Designing a nanobody against a Tepidibacillus beta-lactamase family protein

The surface that the binder covers on this Tepidibacillus beta-lactamase family protein is built from helices and neighboring loops, and it mixes charged, polar and hydrophobic side chains. The binder is a nanobody, with binding loops called CDR1, CDR2 and CDR3. All structures and outcomes here are computed, not measured.

Target sequence: MELQGIVYTPDMVLGEKRKGLKICYVTDTRPINELIEFVSDSELLIAEGMYPTDDYLQKAEQNKHMLISEAAWLARKGNVKELWLTHFSPSLANPEEYIEQASAIFINTQMGEERKTISLRFPD

Starting nanobody: QVQLQESGGGLVQAGGSLRLSCAASGYTFDDYRNGWYRQAPGKEREFVAAIFAFGITNYADSVKGRFTISRDNAKNTVYLQMNSLKPEDTAVYYCAAREMFSSPQRYWGQGTQVTVSS

Residues are numbered sequentially along each chain, not by an antibody scheme. Each variant is made from the working design, the best so far, and compared with it.

Q: The starting nanobody has no reliable modelled placement, so its contacts are unknown. What do p.Asp30Ala in CDR1 and p.Phe101Leu in CDR3 do?

A: The variant ranks about the same. Removing a charge and an aromatic ring leaves the placement uncertain, and neither mutation is kept.

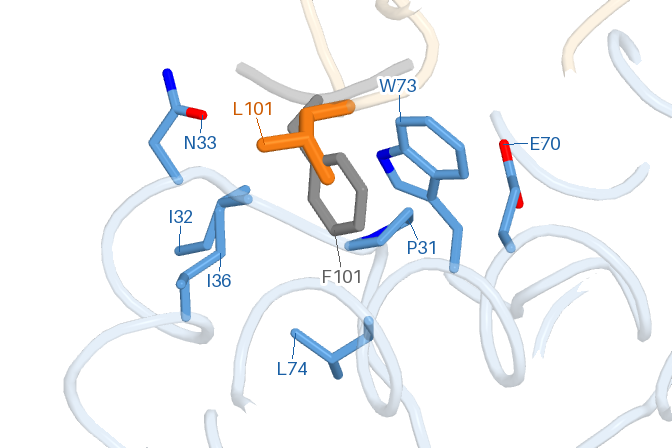
Mutation p.Phe101Leu near target Pro31, Trp73 and Leu74, with the old side chain gray, the new one orange and target residues blue. These views use one predicted model apiece and draw its polar contacts as dashes; the text goes by what most predictions agree on, which may be fewer bonds.

Q: Binder Arg98 and Met100 in CDR3 likewise have no known partners. How do p.Arg98Asn and p.Met100Tyr fare?

A: The ranking hardly moves. There are still no dependable contacts to interpret, and the starting design stays.

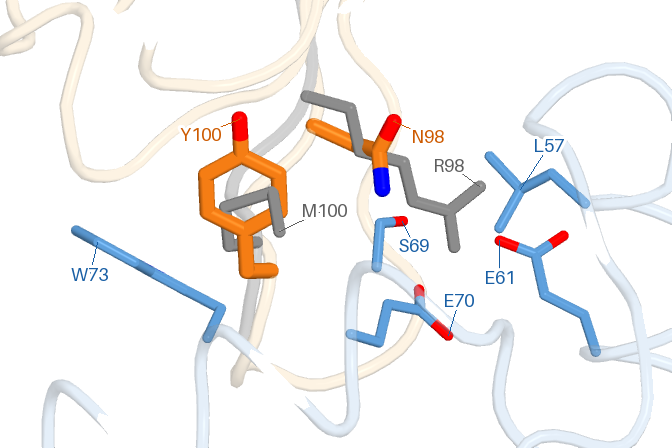
Mutations p.Met100Tyr and p.Arg98Asn with target Leu57, Glu70 and Trp73.

Q: What follows from p.Ala50Pro, which constrains the CDR2 backbone, together with p.Arg98Lys, which preserves a positive charge?

A: This pair also ranks roughly level with the start. The nanobody again finds no definite position, and both mutations are dropped.

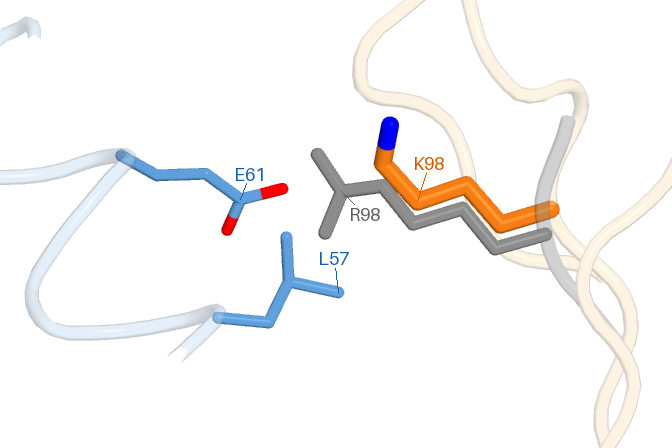
Mutation p.Arg98Lys with target Leu57 and Glu61.

Q: With the original contacts still undefined, what about p.Asn58Arg in CDR2 and p.Phe101Pro?

A: The variant ranks worse and is set aside. Proline may restrict CDR3 unfavorably, but no trustworthy contacts explain the decline.

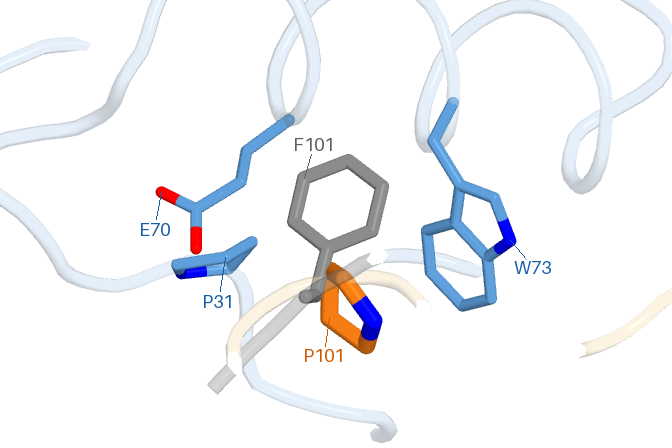
Mutation p.Phe101Pro near target Pro31, Glu70 and Trp73, with the old binder laid onto the new pose.

Q: Binder Arg33 in CDR1 and Phe101 are bulky residues without established partners. What happens with p.Arg33Ser and p.Phe101Ile?

A: The result ranks far better and becomes the working design, now with a well-defined placement. Binder Ser33 hydrogen-bonds to target Asp54, while Ile101 nestles among target Pro31, Ile32, Ile36, Trp73 and Leu74. A branched hydrocarbon plausibly suits this hydrophobic patch. Leucine brought no gain earlier, so isoleucine's shape, the removal of Arg33, or both may matter.

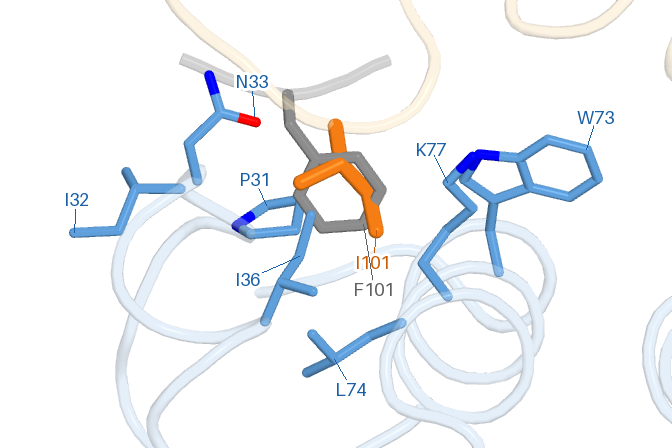
Mutation p.Phe101Ile among target Pro31, Ile32, Ile36, Trp73 and Leu74.

Q: Binder Phe54 in CDR2 rests against target Arg76 and Ile105. Binder Arg98 forms salt bridges with target Asp54 and Glu70, lies against Leu57 and sits near the like-charged Arg30. How do p.Phe54Tyr and p.Arg98His compare?

A: They rank far worse, and the placement becomes uncertain. Histidine, shorter and mostly neutral, probably cannot bridge both acids, though tyrosine's hydroxyl may also contribute. Neither is kept.

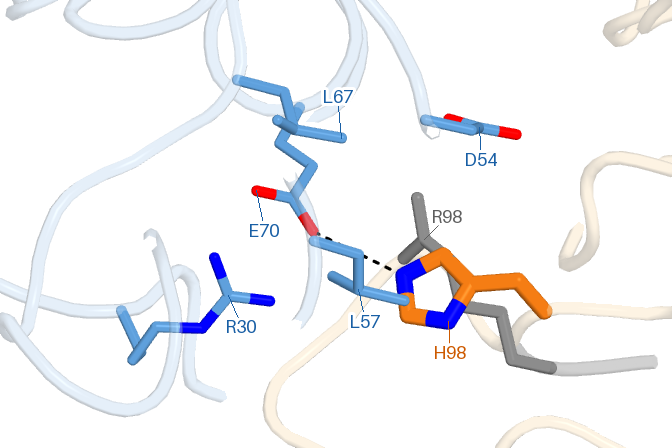
Mutation p.Arg98His with target Arg30, Asp54, Leu57 and Glu70.

Q: In CDR1, Asp30 grazes target Trp73, and Asp31 forms a salt bridge with target Lys77. What is the effect of p.Asp30Val and p.Asp31Val?

A: This variant ranks far worse and is discarded. It has no reliable placement, possibly because valine cannot replace the charge pairing with target Lys77.

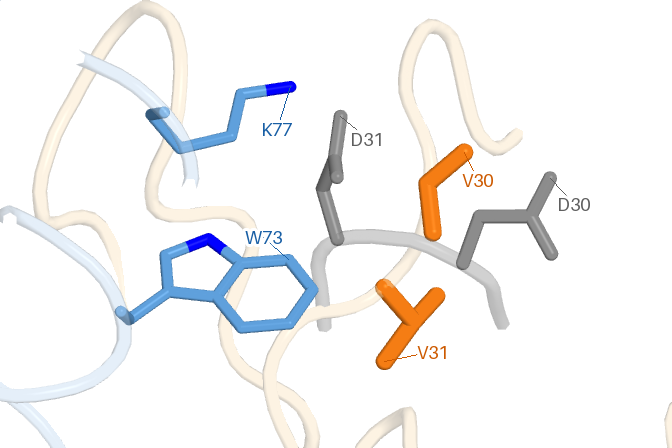
Mutations p.Asp31Val and p.Asp30Val near target Trp73 and Lys77, with the variant laid onto the earlier design's pose.

Q: In CDR2, Ile56 contacts target Gln101 and Ala104, while Thr57 just brushes that glutamine. Where do p.Ile56Gln and p.Thr57Arg rank?

A: They rank worse, so the working design stands. Binder Gln56 meets target Gln101 and Ile105, but Arg57 finds no lasting partner. Elsewhere, binder Phe54 and Ser102 gain contacts, while Met100 loses target Ser69 and Ile101 loses target Pro31. These mixed shifts offer no clear explanation.

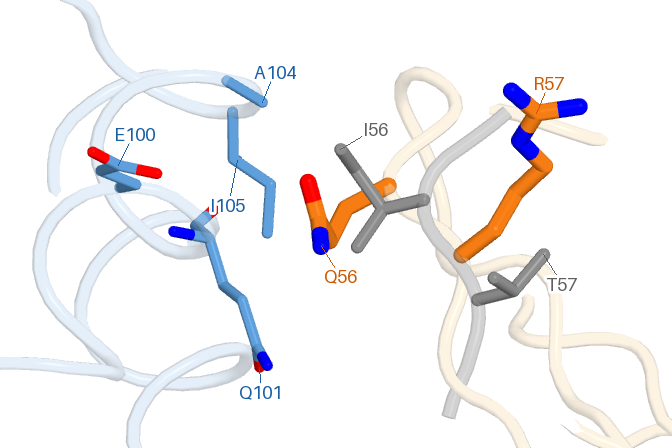
Mutations p.Ile56Gln and p.Thr57Arg with target Gln101, Ala104 and Ile105.

Q: Binder Ser33 and Arg98 both engage target Asp54, and the arginine also reaches target Glu70. What do p.Ser33Tyr and p.Arg98Val bring?

A: Ranking far worse, the pair is rejected, and the model no longer places the nanobody with confidence. Valine cannot form salt bridges, and tyrosine may crowd the space that serine fits.

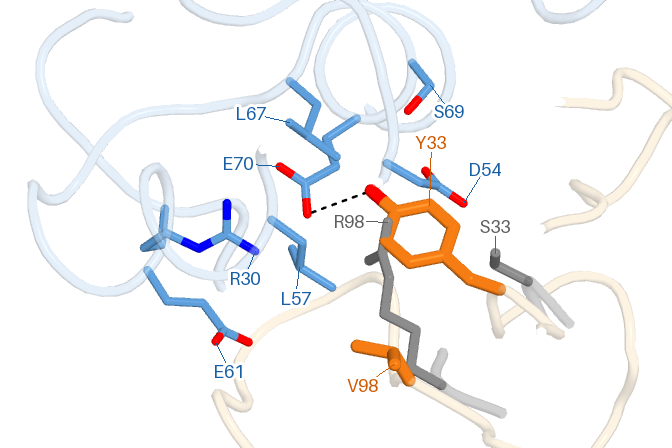
Mutations p.Arg98Val and p.Ser33Tyr with target Asp54, Leu57 and Glu70.

Q: In CDR3, Ser102 shares a backbone hydrogen bond with target Pro31 and touches target Asn33, while Pro104 skims target Glu61. How do p.Ser102Gly and p.Pro104Asp fare?

A: The variant ranks far better, and both mutations join the working design. Gly102 keeps the backbone bond. Asp104 forms a salt bridge with target Arg30 despite lying against the like-charged Glu61, and binder Ile101 now reaches target Lys77. The new charge pair and glycine's backbone freedom could each help.

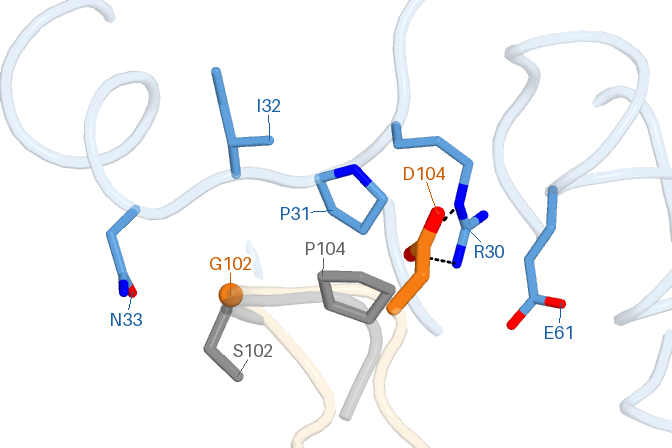
Mutations p.Ser102Gly and p.Pro104Asp with target Arg30, Pro31, Asn33 and Glu61.

Q: Binder Ser33 hydrogen-bonds to target Asp54, and binder Phe54 now lies against target Trp73, Arg76 and Ile105. What comes of p.Ser33Thr and p.Phe54Ala?

A: Together they rank far worse and are dropped. Thr33 loses the hydrogen bond, and Ala54 only grazes target Arg76 and Ala104. Threonine's extra methyl may disturb the bonding geometry, while alanine seems too small to cover the hydrophobic surface.

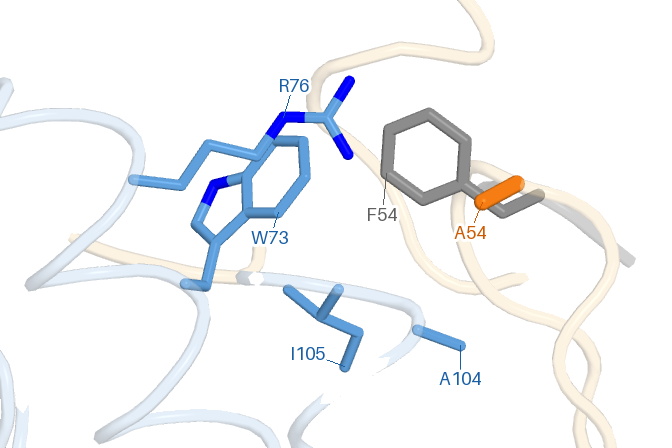
Mutation p.Phe54Ala with target Trp73, Arg76, Ala104 and Ile105.

Q: Suppose p.Phe54Ala comes instead with p.Asp104Pro, replacing the binder's salt-bridge partner for target Arg30. What then?

A: This combination ranks worse and is not kept. Ala54 scarcely reaches target Ala104, and binder Pro104 has no steady contact. The decline is smaller than in the previous variant, suggesting that, alongside Ala54, changing Ser33 to threonine costs more than giving up Asp104.

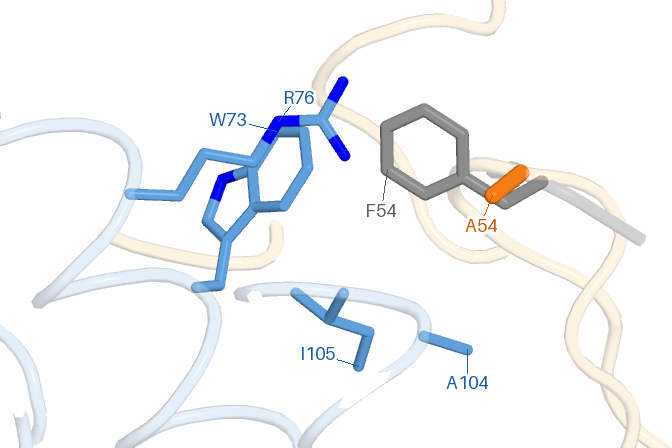
Mutation p.Phe54Ala beside target Trp73, Arg76, Ala104 and Ile105.

Q: Binder Ser33 still hydrogen-bonds to target Asp54, and binder Arg98 still pairs with target Asp54 and Glu70. Where do p.Ser33Asp and p.Arg98Leu rank?

A: They rank far worse, leaving the working design unchanged. The variant has no dependable placement. Adding a negative charge and removing a positive one beside the target's acids probably turns attraction into repulsion.

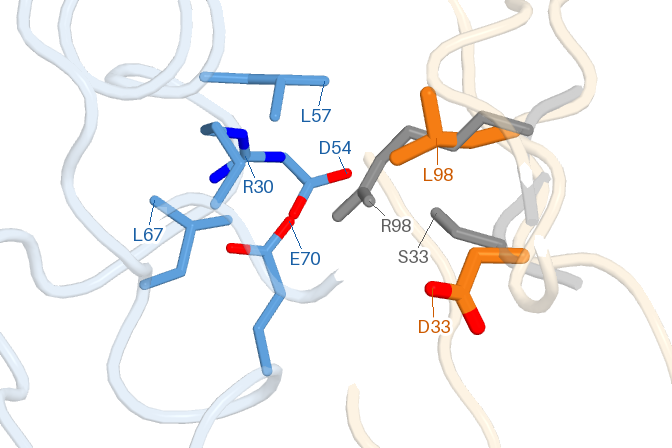
Mutations p.Arg98Leu and p.Ser33Asp near target Asp54, Leu57 and Glu70, with the variant laid onto the earlier design's pose.

Q: Binder Met100 lies along target Ser69, Glu70 and Trp73, sharing that tryptophan with binder Phe54. How do p.Phe54Val and p.Met100Ile compare?

A: They rank better and are carried forward. Val54 retains target Trp73 and Ile105, Ile100 retains target Glu70 and Trp73, and binder Phe52 now meets Trp73 too. Binder Ile56 loses target Ile105, and Asn58 loses a hydrogen bond to target Gln101. Compact branched side chains may let the loops close around the tryptophan, with valine supplying bulk that alanine lacks.

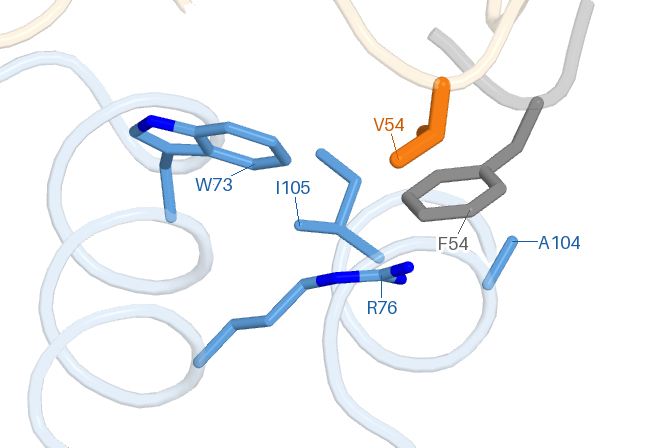
Mutation p.Phe54Val with target Trp73, Arg76, Ala104 and Ile105.

Q: Binder Ile101 sits among target Pro31, Ile32, Asn33, Ile36, Trp73, Leu74 and Lys77, while binder Asp104 pairs with target Arg30 beside Glu61. What do p.Ile101Lys and p.Asp104Glu do?

A: The variant ranks far worse and is set aside. Lys101 hydrogen-bonds to target Asn33 and touches Trp73 but leaves the rest of the patch. Glu104 lies against target Glu61 without the salt bridge. A charged lysine probably suits the hydrophobic patch poorly, and glutamate may be too long to pair with target Arg30. Binder Asp30 gains bonds to target Trp73, Arg76 and Lys77, but CDR2 loses contacts.

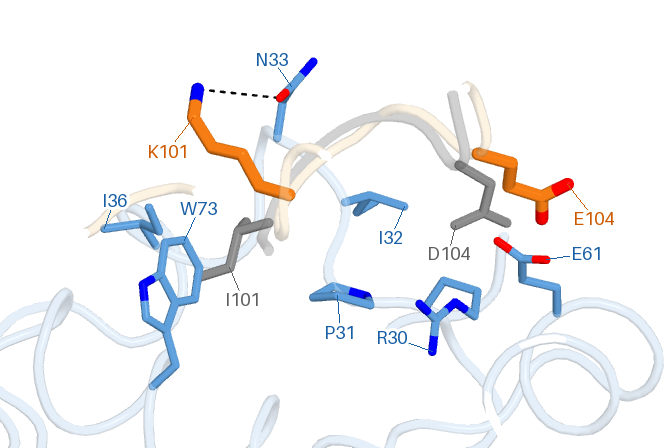
Mutations p.Ile101Lys and p.Asp104Glu with target Arg30, Asn33, Glu61 and Trp73.

Q: Binder Asp31 forms a salt bridge with target Lys77, and binder Ile100 rests on target Glu70 and Trp73. What follows from p.Asp31Ile and p.Ile100Leu?

A: Neither is kept, because the pair ranks far worse. Ile31 merely brushes target Trp73, and Leu100 keeps that tryptophan but loses target Glu70. Binder Phe52 and Val54 also part from Trp73, though CDR2 gains contacts with target Gln101 and Ala104. The missing salt bridge and a looser fit around the tryptophan are both plausible causes.

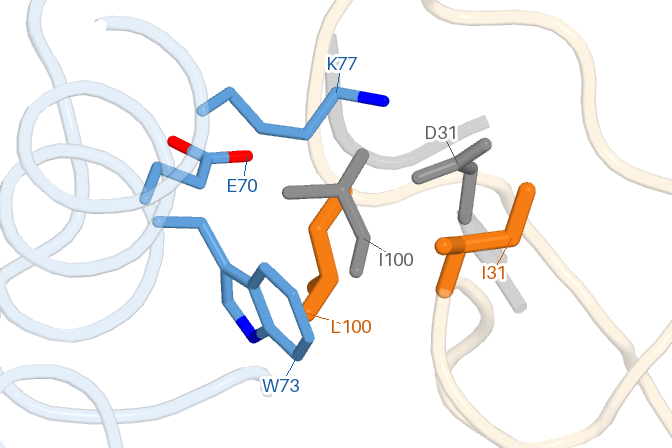
Mutations p.Ile100Leu and p.Asp31Ile with target Glu70, Trp73 and Lys77.

Q: Binder Ile100 contacts target Glu70 and Trp73, and binder Gly102 shares a backbone hydrogen bond with target Pro31. How do p.Ile100Met and p.Gly102Ala fare?

A: They rank far worse and are dropped. Met100 adds target Ser69 to those contacts, and Ala102 preserves the backbone bond, so the local contacts do not explain the decline. Elsewhere, CDR2 gains contacts with target Asp54 and Gln101, but binder Phe52 and Val54 again lose target Trp73. Methionine's length or alanine's methyl may shift how the loops sit.

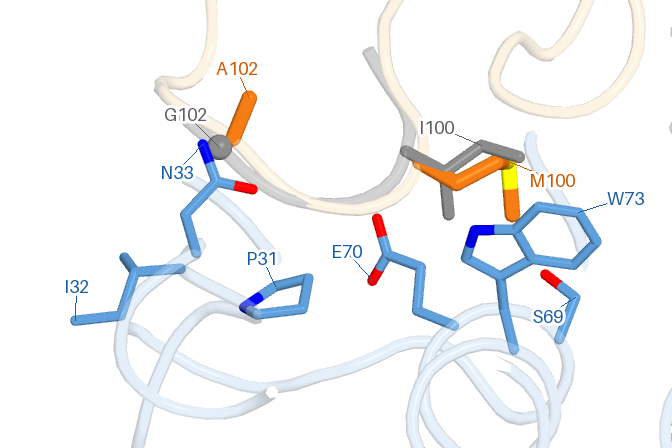
Mutations p.Ile100Met and p.Gly102Ala with target Pro31, Ser69, Glu70 and Trp73.

The best design overall carries p.Arg33Ser, p.Phe54Val, p.Met100Ile, p.Phe101Ile, p.Ser102Gly and p.Pro104Asp. It ranks far better than the start, and its interface is predicted with confidence.

Final nanobody: QVQLQESGGGLVQAGGSLRLSCAASGYTFDDYSNGWYRQAPGKEREFVAAIFAVGITNYADSVKGRFTISRDNAKNTVYLQMNSLKPEDTAVYYCAAREIIGSDQRYWGQGTQVTVSS

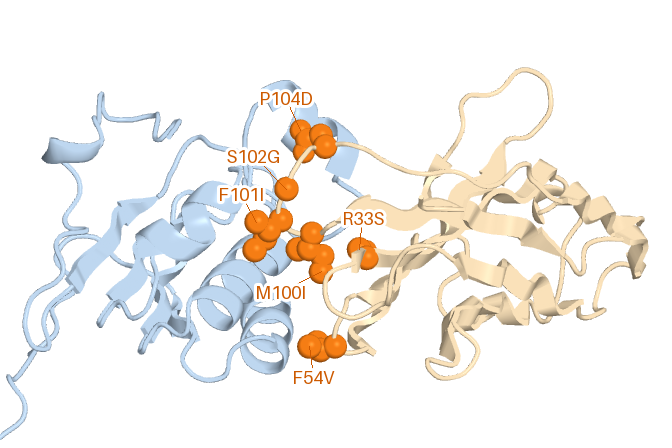
The whole final complex, with the target pale blue, the binder pale orange and the side chains that differ from the start as orange spheres.

Against this target, the predictions favor compact, branched hydrophobic side chains at the center of the interface. Binder Ile101 fills the patch formed by target Pro31, Ile32, Ile36, Trp73 and Leu74, while binder Ile100 and Val54 join Phe52 around the tryptophan. Around that center they favor matched polar partners: binder Arg98 for target Asp54 and Glu70, a small serine at binder position 33 for target Asp54, and aspartates at binder positions 31 and 104 for target Lys77 and Arg30, respectively. Glycine is the preferred residue at binder position 102, where the backbone meets target Pro31.

The predictions disfavor a charge at binder position 101, a larger or acidic residue at 33, a hydrophobic residue at 31, a side chain as small as alanine at 54, and loss of the salt bridges made by Arg98 and Asp104. Every variant changes two residues, so each of these single-position preferences remains an inference.